# A minibinder interface with Pneumocystis RNase MRP protein 1

The target was the RNase MRP protein 1 RNA binding domain-containing protein from Pneumocystis, possibly a single domain of it.

Target sequence: MIKKPNTNELNALWHNYEIICSIFYRNKNQHHGQVWWKYVSMLRQKLRVYFLLPLRLREQQQKKILTFIPNAYLYFSSIIAQGQFPKLGIVLFTIIASIRNIFWKDETFQENTQEIDSEDIGEVIDICF

Starting binder: MEEELKSILERLKQVKSDEELDKVLAEASAFFRKYPAGKILGEPPTPKDPKEYEKIYFKVAAQAGPPEIAKRLLSQ

Here is the predicted structure of the unmutated complex.
């Protein structure tokens, strides 16, 4: 379920954003047109929007970021596997893992309760009542 | 496999030389070739197994310190 970041998590999220901005501006000219770079650009914009939004509107932006992360993970892991940009890939991979952990609390009892129902990946029982 | 990734990330935080760093980076690349989220050859698959996806993210996030990793890897 989506969770509201606490102060420490917001600080961590901001640090993630600063790192992404540094990567984006330092490497912008070298990676034009590459798909993984487009995901860096999109991630930077989505986080920028998150921090610009008033608190009541942030949950929808959290949902957009959470929906975006699986594809970003695939592209960032791919550049590590290919060995082209392993340093950047590893940093970006850890950032999206951190962002997901900040925005999402896994509902382990809900997913365990539904493991048979949805084959084996079912959500834990609905924790977000 | 989660232990393998954890070991790689811990070593990256502690690396002191360029030679050790290159070795650990090569191991990271090999790890992601061994356990790809999908086919690597230029088309990203949509994740089909949310538990494997979440499992990887949780292990990396539990060991991640993106500022610490970025400091070690991008400080040049």
């Amino acid at each position: 379920m989506i969770k509201k970041p606490n102060t420490n998590e917001l600080n961590a999220l901001w640090h993630n954003y600063e790192i992404i901005c540094s990567i984006f501006y330092r490497n912008k000219n070298q990676h034009h047109g590459q798909v993984w770079w487009k995901y860096v650009s999109m991630l930077r914009q989505k986080l920028r929007v998150y921090f610009l939004l008033p608190l009541r509107l942030r949950e929808q932006q959290q949902k957009k970021i959470l929906t975006f992360i699986p594809n970003a993970y695939l592209y960032f892991s791919s550049i590590i596997a290919q060995g082209q940009f392993p340093k950047l890939g590893i940093v970006l991979f850890t950032i999206i893992a951190s962002i997901r952990n900040i925005f999402w609390k896994d509902e382990t009892f809900q997913e365990n309760t539904q493991e048979i129902d949805s084959e084996d990946i079912g959500e834990v029982i609905d924790i977000c009542f | 496999m989660e232990e393998e990734l954890k070991s790689i990330l811990e070593r990256l935080k502690q690396v002191k030389s360029d030679e050790e760093l290159d070795k650990v980076l090569a191991e990271a690349s090999a790890f992601f070739r061994k356990y790809p989220a999908g086919k690597i050859l230029g088309e990203p698959p949509t994740p089909k197994d949310p538990k494997e996806y979440e499992k990887i993210y949780f292990k990396v996030a539990a060991q991640a310190g993106p500022p610490e990793i970025a400091k070690r890897l991008l400080s040049q």

All structures and binding effects described here were predicted by computation, and none was measured in a laboratory.

## Binder helices 2 to 4

The first variant put F32->Y, D49->E and F58->D into the starting binder and was predicted to fall far short of it. No reliable complex emerged. Binder F32 had rested against target S77, I80, A81 and F93, and binder F58 against target R100, while D49 had no steady partner. A buried hydroxyl at 32 or the loss of the ring at 58 could have been responsible. The starting binder remained the template, meaning the best design so far, on which each new variant was built.

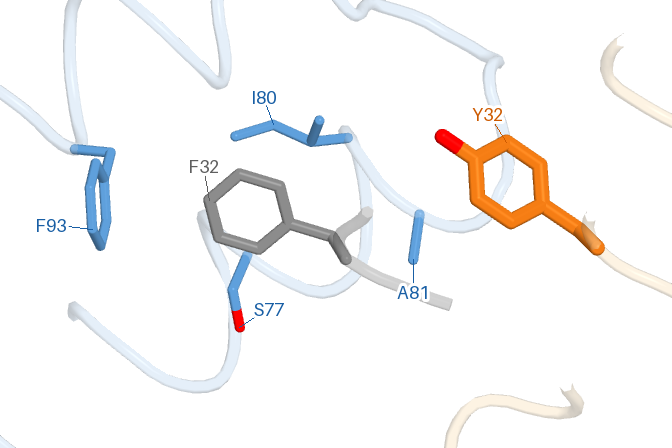
F32->Y overlaid on the template's pose, with the old side chain gray, the new one orange, and target S77, I80, A81 and F93 blue. Throughout, dashed lines are the polar contacts of just the one model drawn; some don't hold up in repeat predictions, and the text doesn't count them.

With K51->R and A70->R in place, predicted binding fell sharply. Binder K51 had made no lasting contact, but A70 in helix 4 had sat against target I19 and V91. The variant could not be placed with confidence, plausibly because a long, charged arginine did not fit where a methyl group had met two nonpolar side chains.

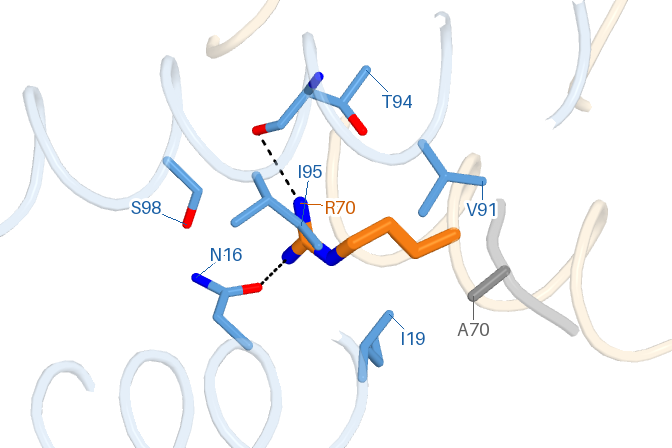
A70->R with target N16, I19, V91, T94, I95 and S98.

Relative to the template, F32->I and Y57->W made the modelled interaction much weaker. Both original rings had touched target F93, and binder Y57 had also met target Y73. The replacements were still hydrophobic, yet they gave no dependable binding arrangement, which suggested that shape mattered on this patch as well as nonpolar character.

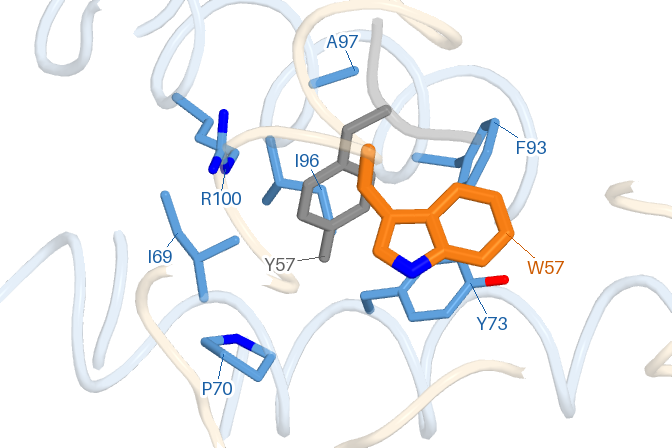
Y57->W overlaid on the template's pose, near target residues including Y73, F93 and I96.

The pair Y57->I and P66->E brought a large predicted loss in complex formation, leaving the binder's position uncertain. Isoleucine removed the ring that had met target Y73 and F93. Glutamate put a flexible, charged chain where binder P66 had fitted against target T94, I95 and S98. Either could have done the damage.

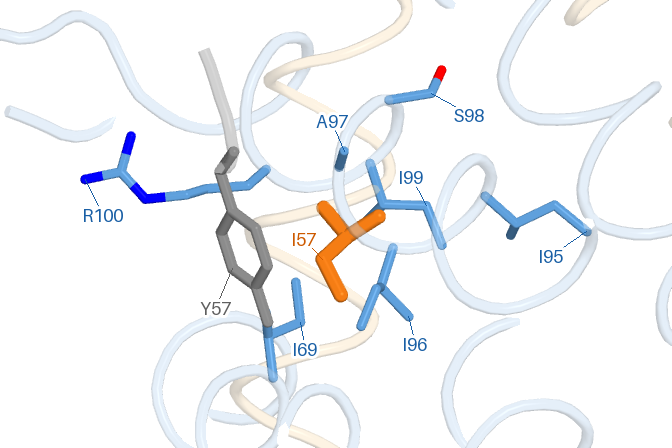
Y57->I overlaid on the template's pose, near target residues including I69, I96, A97 and R100.

## Helix 4 and its neighbours

When I56->T, F58->L and P67->L were introduced, predicted binding declined steeply, and no convincing complex formed. Binder I56 had lacked a steady contact, F58 had leaned on target R100, and P67 had met target H15 and I19. Leucine at 58 lacked the flat face that a ring can lay along arginine, one possible cause among the three changes.

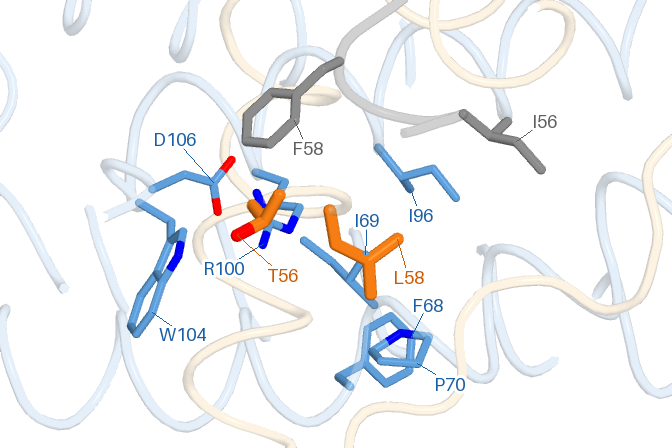
F58->L and I56->T overlaid on the template's pose, near target residues including I69, P70, I96 and R100.

For modelled binding, A61->K, L73->R and Q76->Y were strongly detrimental. Binder L73 had covered target K87, I90 and V91, whereas A61 had only grazed target A97 and Q76 had no regular partner. The variant had no trustworthy placement, but an arginine at 73 would probably have brought positive charge next to a lysine and two nonpolar residues.

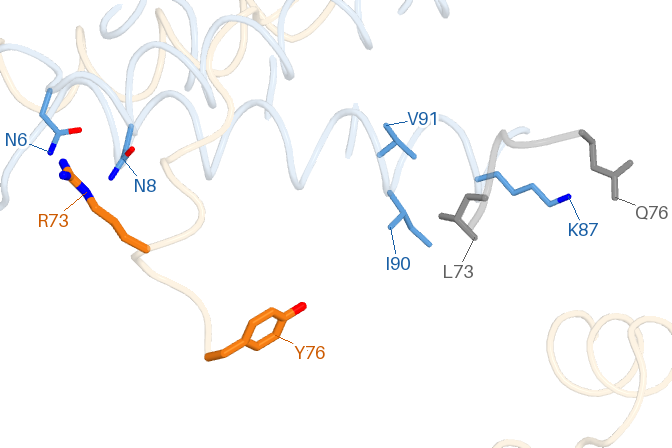
L73->R and Q76->Y overlaid on the template's pose, with target N6, N8, K87, I90 and V91.

The variant carrying A28->L, V60->A and P67->Y was predicted to underperform the template by a wide margin. Binder A28 had lightly brushed target I80 and I90, P67 had lain against target H15 and I19, and V60 had no stable contact. Added bulk at 28 or 67 may have crowded the interface, although there was no reliable complex to confirm this.

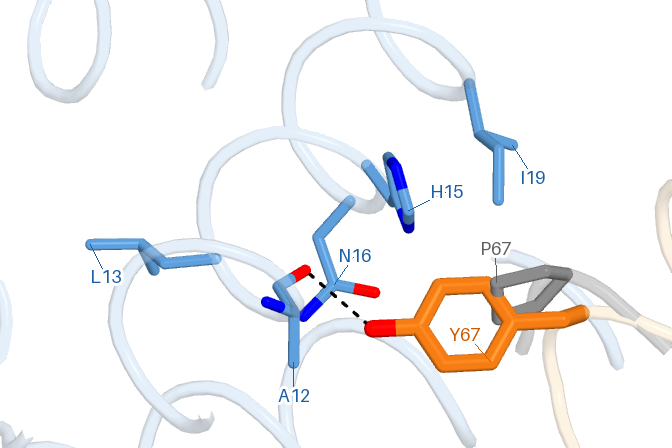
P67->Y with target A12, L13, H15, N16 and I19.

With Y57->H, P67->L and L73->V in place, predicted binding rose, and this variant became the template. Binder H57 kept the packing against target Y73 and F93 and added a hydrogen bond to Y73, as a ring with polar nitrogens can. Binder L67 retained target I19 but not H15, and the shorter V73 retained target K87 and V91 but not I90. Elsewhere, binder L9 reached target I90, and binder I69 left target V91. The hydrogen bond was an appealing explanation, but no substitution was tested alone. P67->L had also appeared beside I56->T and F58->L, so that earlier loss had not ruled out leucine at 67.

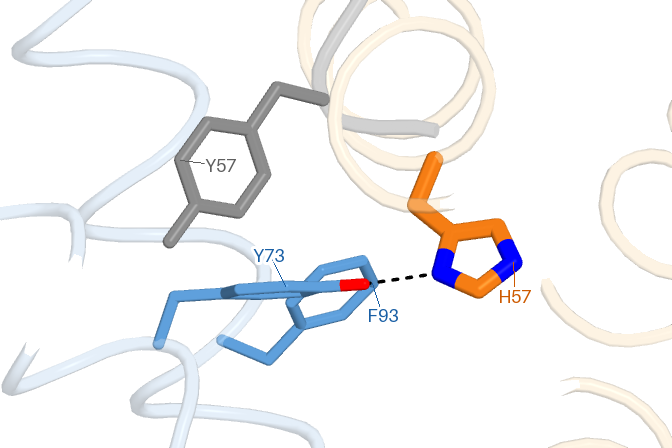
Y57->H with target Y73 and F93, the earlier binder overlaid on the variant's pose.

## Around target I80, I90 and F93

Relative to the new template, L21->Y and A28->R made the computed interaction far weaker, with no well-defined complex. Both helix 2 residues had been marginal contacts, binder L21 with target K87 and binder A28 with target I80 and I90. This was another loss involving a larger residue at 28, hinting that a light contact need not mean spare room.

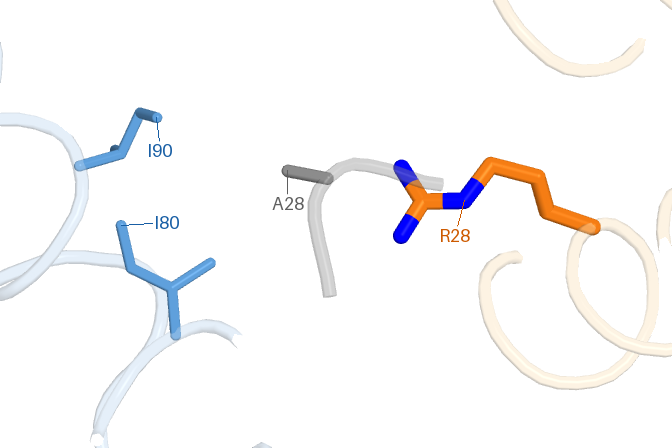
A28->R overlaid on the template's pose, with target I80 and I90.

The combination of R33->K and H57->F made essentially no difference to predicted complex formation and was not carried forward. Binder K33 rested on target A81 as arginine had. F57 lost the hydrogen bond and only skimmed target Y73 and F93, but binder K39, F58 and A61 gained contacts with target L74, F93 and T94, respectively. These may have compensated, and the hydrogen bond appeared dispensable.

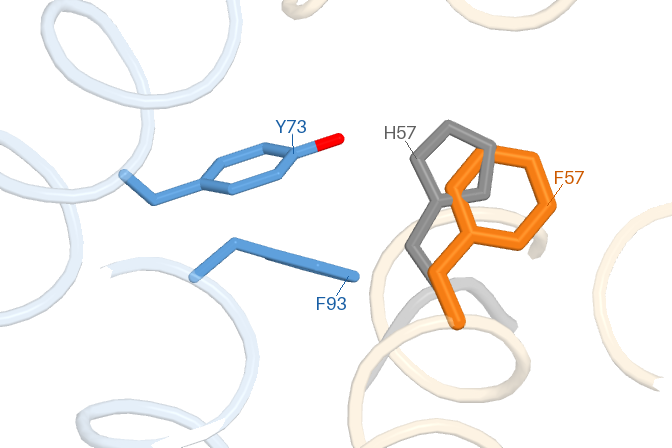
H57->F with target Y73 and F93.

When L5->I and Y53->F entered the template, modelled binding declined. Binder L5 had reached from helix 1 to target F93, and isoleucine, which branches closer to the backbone, did not maintain that contact. Position 53 grazed target Y73 with or without its hydroxyl. The lost packing was a plausible cause, even though binder V73 picked up target I90.

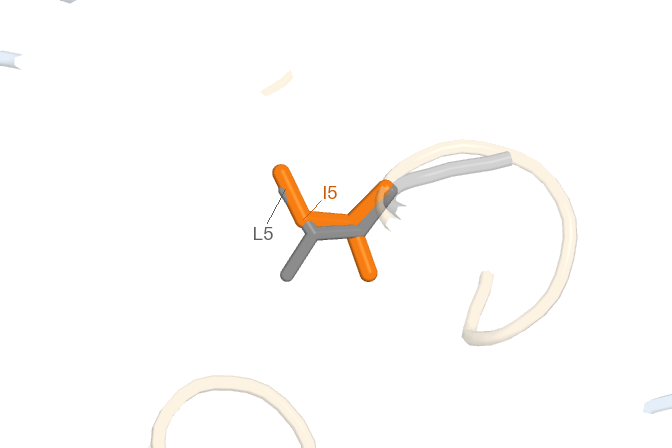
L5->I, with the earlier binder overlaid on the variant's pose and no target residue near enough to draw.

## The binder's loop and the helices facing target I90 to T94

As far as predicted binding went, A37->V and I69->P were detrimental. Loop residue 37 still met target Y73, but binder position 69 lost target T94. The binder shifted, separating its L5 from target F93 and its P66 from target T94 and I95, while its L74 gained target I19. Proline cannot donate a backbone hydrogen bond and may have distorted helix 4.

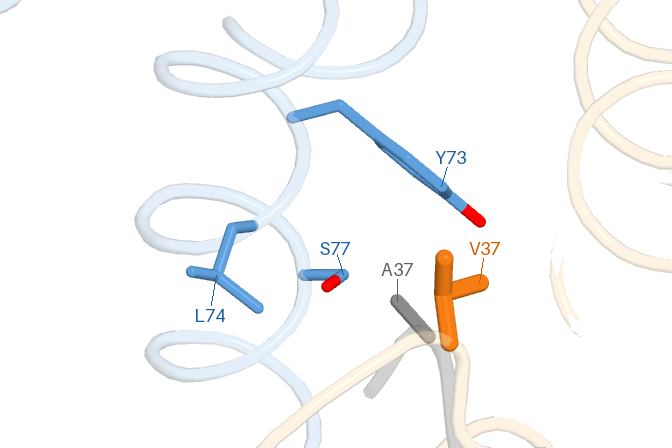
A37->V with target Y73, L74 and S77.

The variant with P66->K and I69->L underperformed the template in the predictions. Binder L69 preserved the contact with target T94, but K66 kept none of proline's packing against target T94, I95 and S98. The binder moved, and its L5, L9 and L74 lost target F93, I90 and I23, respectively. The compact proline may have helped to seat the whole binder.

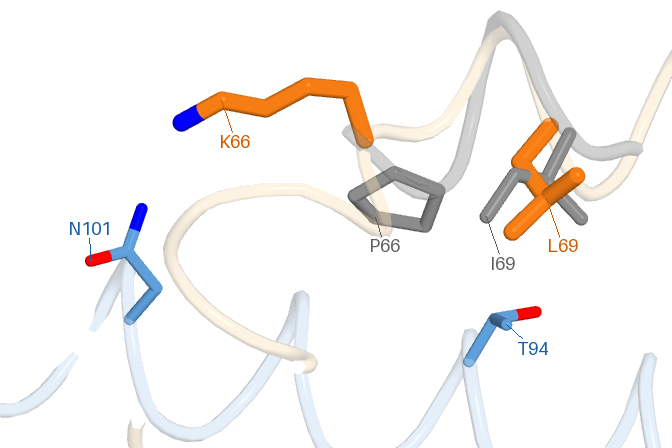
P66->K and I69->L with target T94 and N101, the earlier binder overlaid on the variant's pose.

With L9->G, L12->A and R33->S in place, expected binding fell greatly, and no credible placement remained. Both helix 1 leucines had lain against target I90, and binder R33 against target A81. Shortening all three removed packing surface, and glycine may also have destabilized the helix.

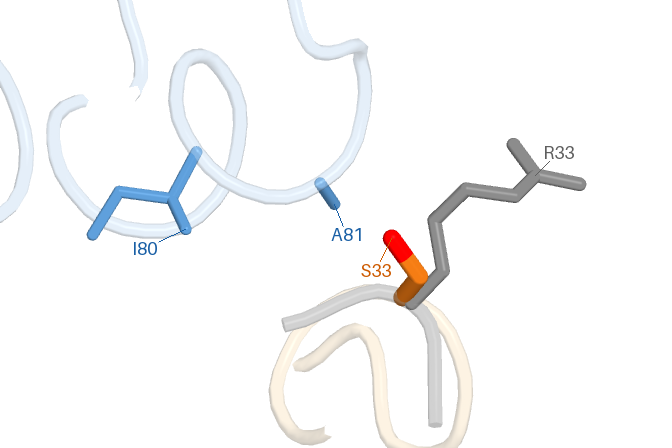
R33->S with target I80 and A81.

Compared with the template, I40->G and A70->V made the predicted interaction stronger, and both were carried forward. Binder V70 kept target I19 and V91 and added T94, while G40 gave up only a faint contact with target A81. Binder L21, L25 and E54 gained target K87, I90 and P70, respectively. In exchange, binder L5 and L9 left target F93 and I90, and H57 stopped packing against target Y73 while keeping its hydrogen bond. Valine seemed to fill a small nonpolar space unsuited to the arginine tried earlier, although a more flexible loop at 40 could also have contributed.

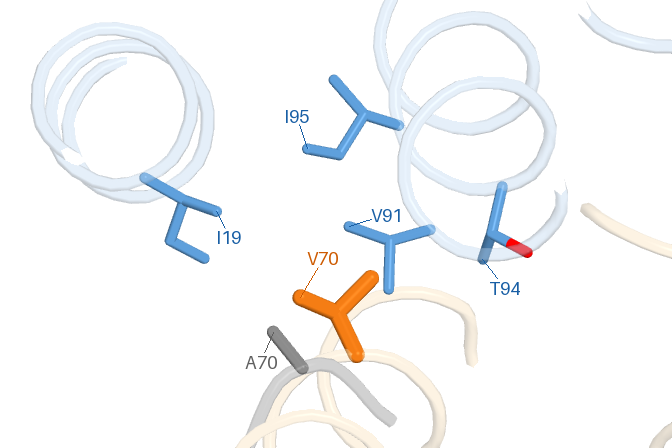
A70->V with target I19, V91, T94 and I95.

## The ends of helix 4 and the face of helix 3

Together, P66->S and L74->Y produced a large loss in predicted complex formation. Binder P66 had met target T94 and S98, whereas serine hydrogen-bonded to target N16 and S98 and touched T94 and I95. Binder Y74 kept leucine's contact with target V91, added I23 and hydrogen-bonded to S22. However, binder L21, L25 and V70 lost their recently gained contacts with target K87, I90 and T94. The contacts did not fully explain so large a drop, though the new hydrogen bonds may not have repaid the cost of removing polar groups from water.

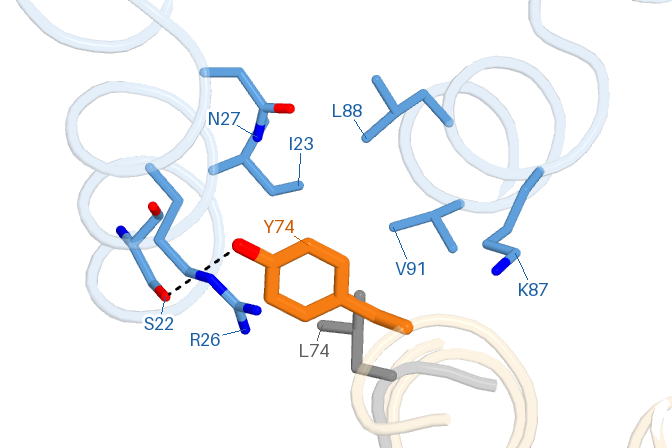
L74->Y with target S22, I23, R26, N27, K87, L88 and V91.

When K51->I and H57->M were introduced, predicted binding held steady, and the template was retained. Binder position 51 still had no consistent partner. M57 kept target F93 without histidine's hydrogen bond to target Y73, and binder E54 lost target P70. As with phenylalanine, this suggested that position 57 could manage without the polar interaction.

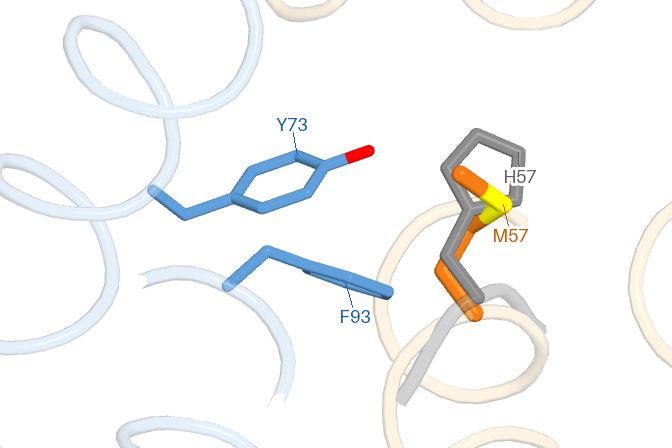
H57->M with target Y73 and F93.

For computed binding, Y53->F, F58->D and V73->I were severely detrimental, leaving no reliable complex. In this template, binder F58 had nestled among target I69, Y73, F93, I96, A97 and R100. The other changes were conservative, with binder Y53 having only brushed target Y73 and binder V73 having met target K87 and V91. A charged aspartate in the largely nonpolar site at 58 was the likeliest cause, despite the nearby arginine, though F58->D was never tested alone.

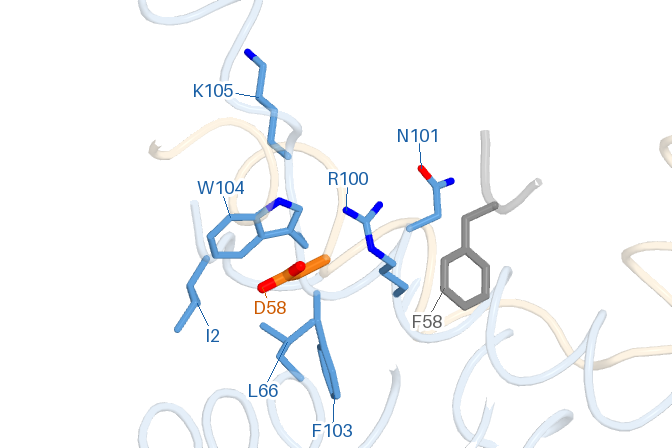
F58->D overlaid on the template's pose, near target residues including R100, N101, F103 and W104.

## The whole interface

The best design carried I40->G, Y57->H, P67->L, A70->V and L73->V. It had a confidently modelled interface and was predicted to bind far better than the starting binder.

Final binder: MEEELKSILERLKQVKSDEELDKVLAEASAFFRKYPAGKGLGEPPTPKDPKEYEKIHFKVAAQAGPLEIVKRVLSQ

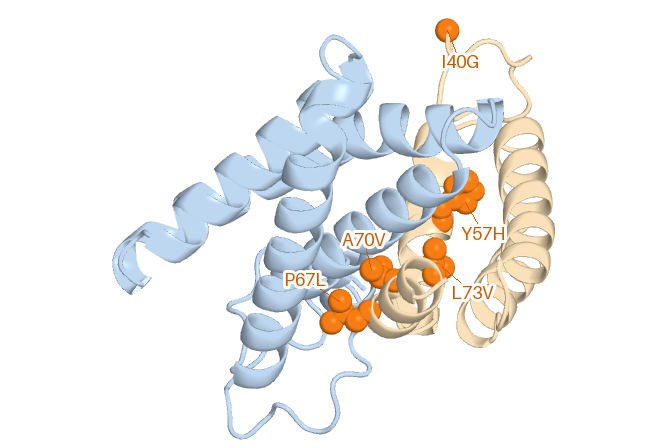
The final complex, with the target pale blue, the binder pale orange and the side chains that differ from the start as orange spheres.

The predictions favored a closely fitted, mostly nonpolar binder surface. Binder F32 and F58 supplied aromatic rings around target F93, while L12, L21 and L25 covered the patch formed by target P86, K87 and I90. Polar S29 and R33 on the binder hydrogen-bonded to the target backbone at I80 and A81. Histidine suited position 57 beside target Y73, although variants with phenylalanine or methionine did about as well.

Along helix 4, the predictions favored proline at 66, leucine at 67 and 74, isoleucine at 69, and valine at 70 and 73, facing the surface around target H15, I19, V91 and T94. They disfavored variants that put charge at binder positions 58, 66, 70 or 73, enlarged A28, replaced F32 or P66, placed proline at 69, or trimmed the helix 1 leucines. Because the substitutions came in groups, these preferences remained inferences, but the predicted gains came from modest reshaping of existing contacts, and extra hydrogen bonds were no guarantee of one.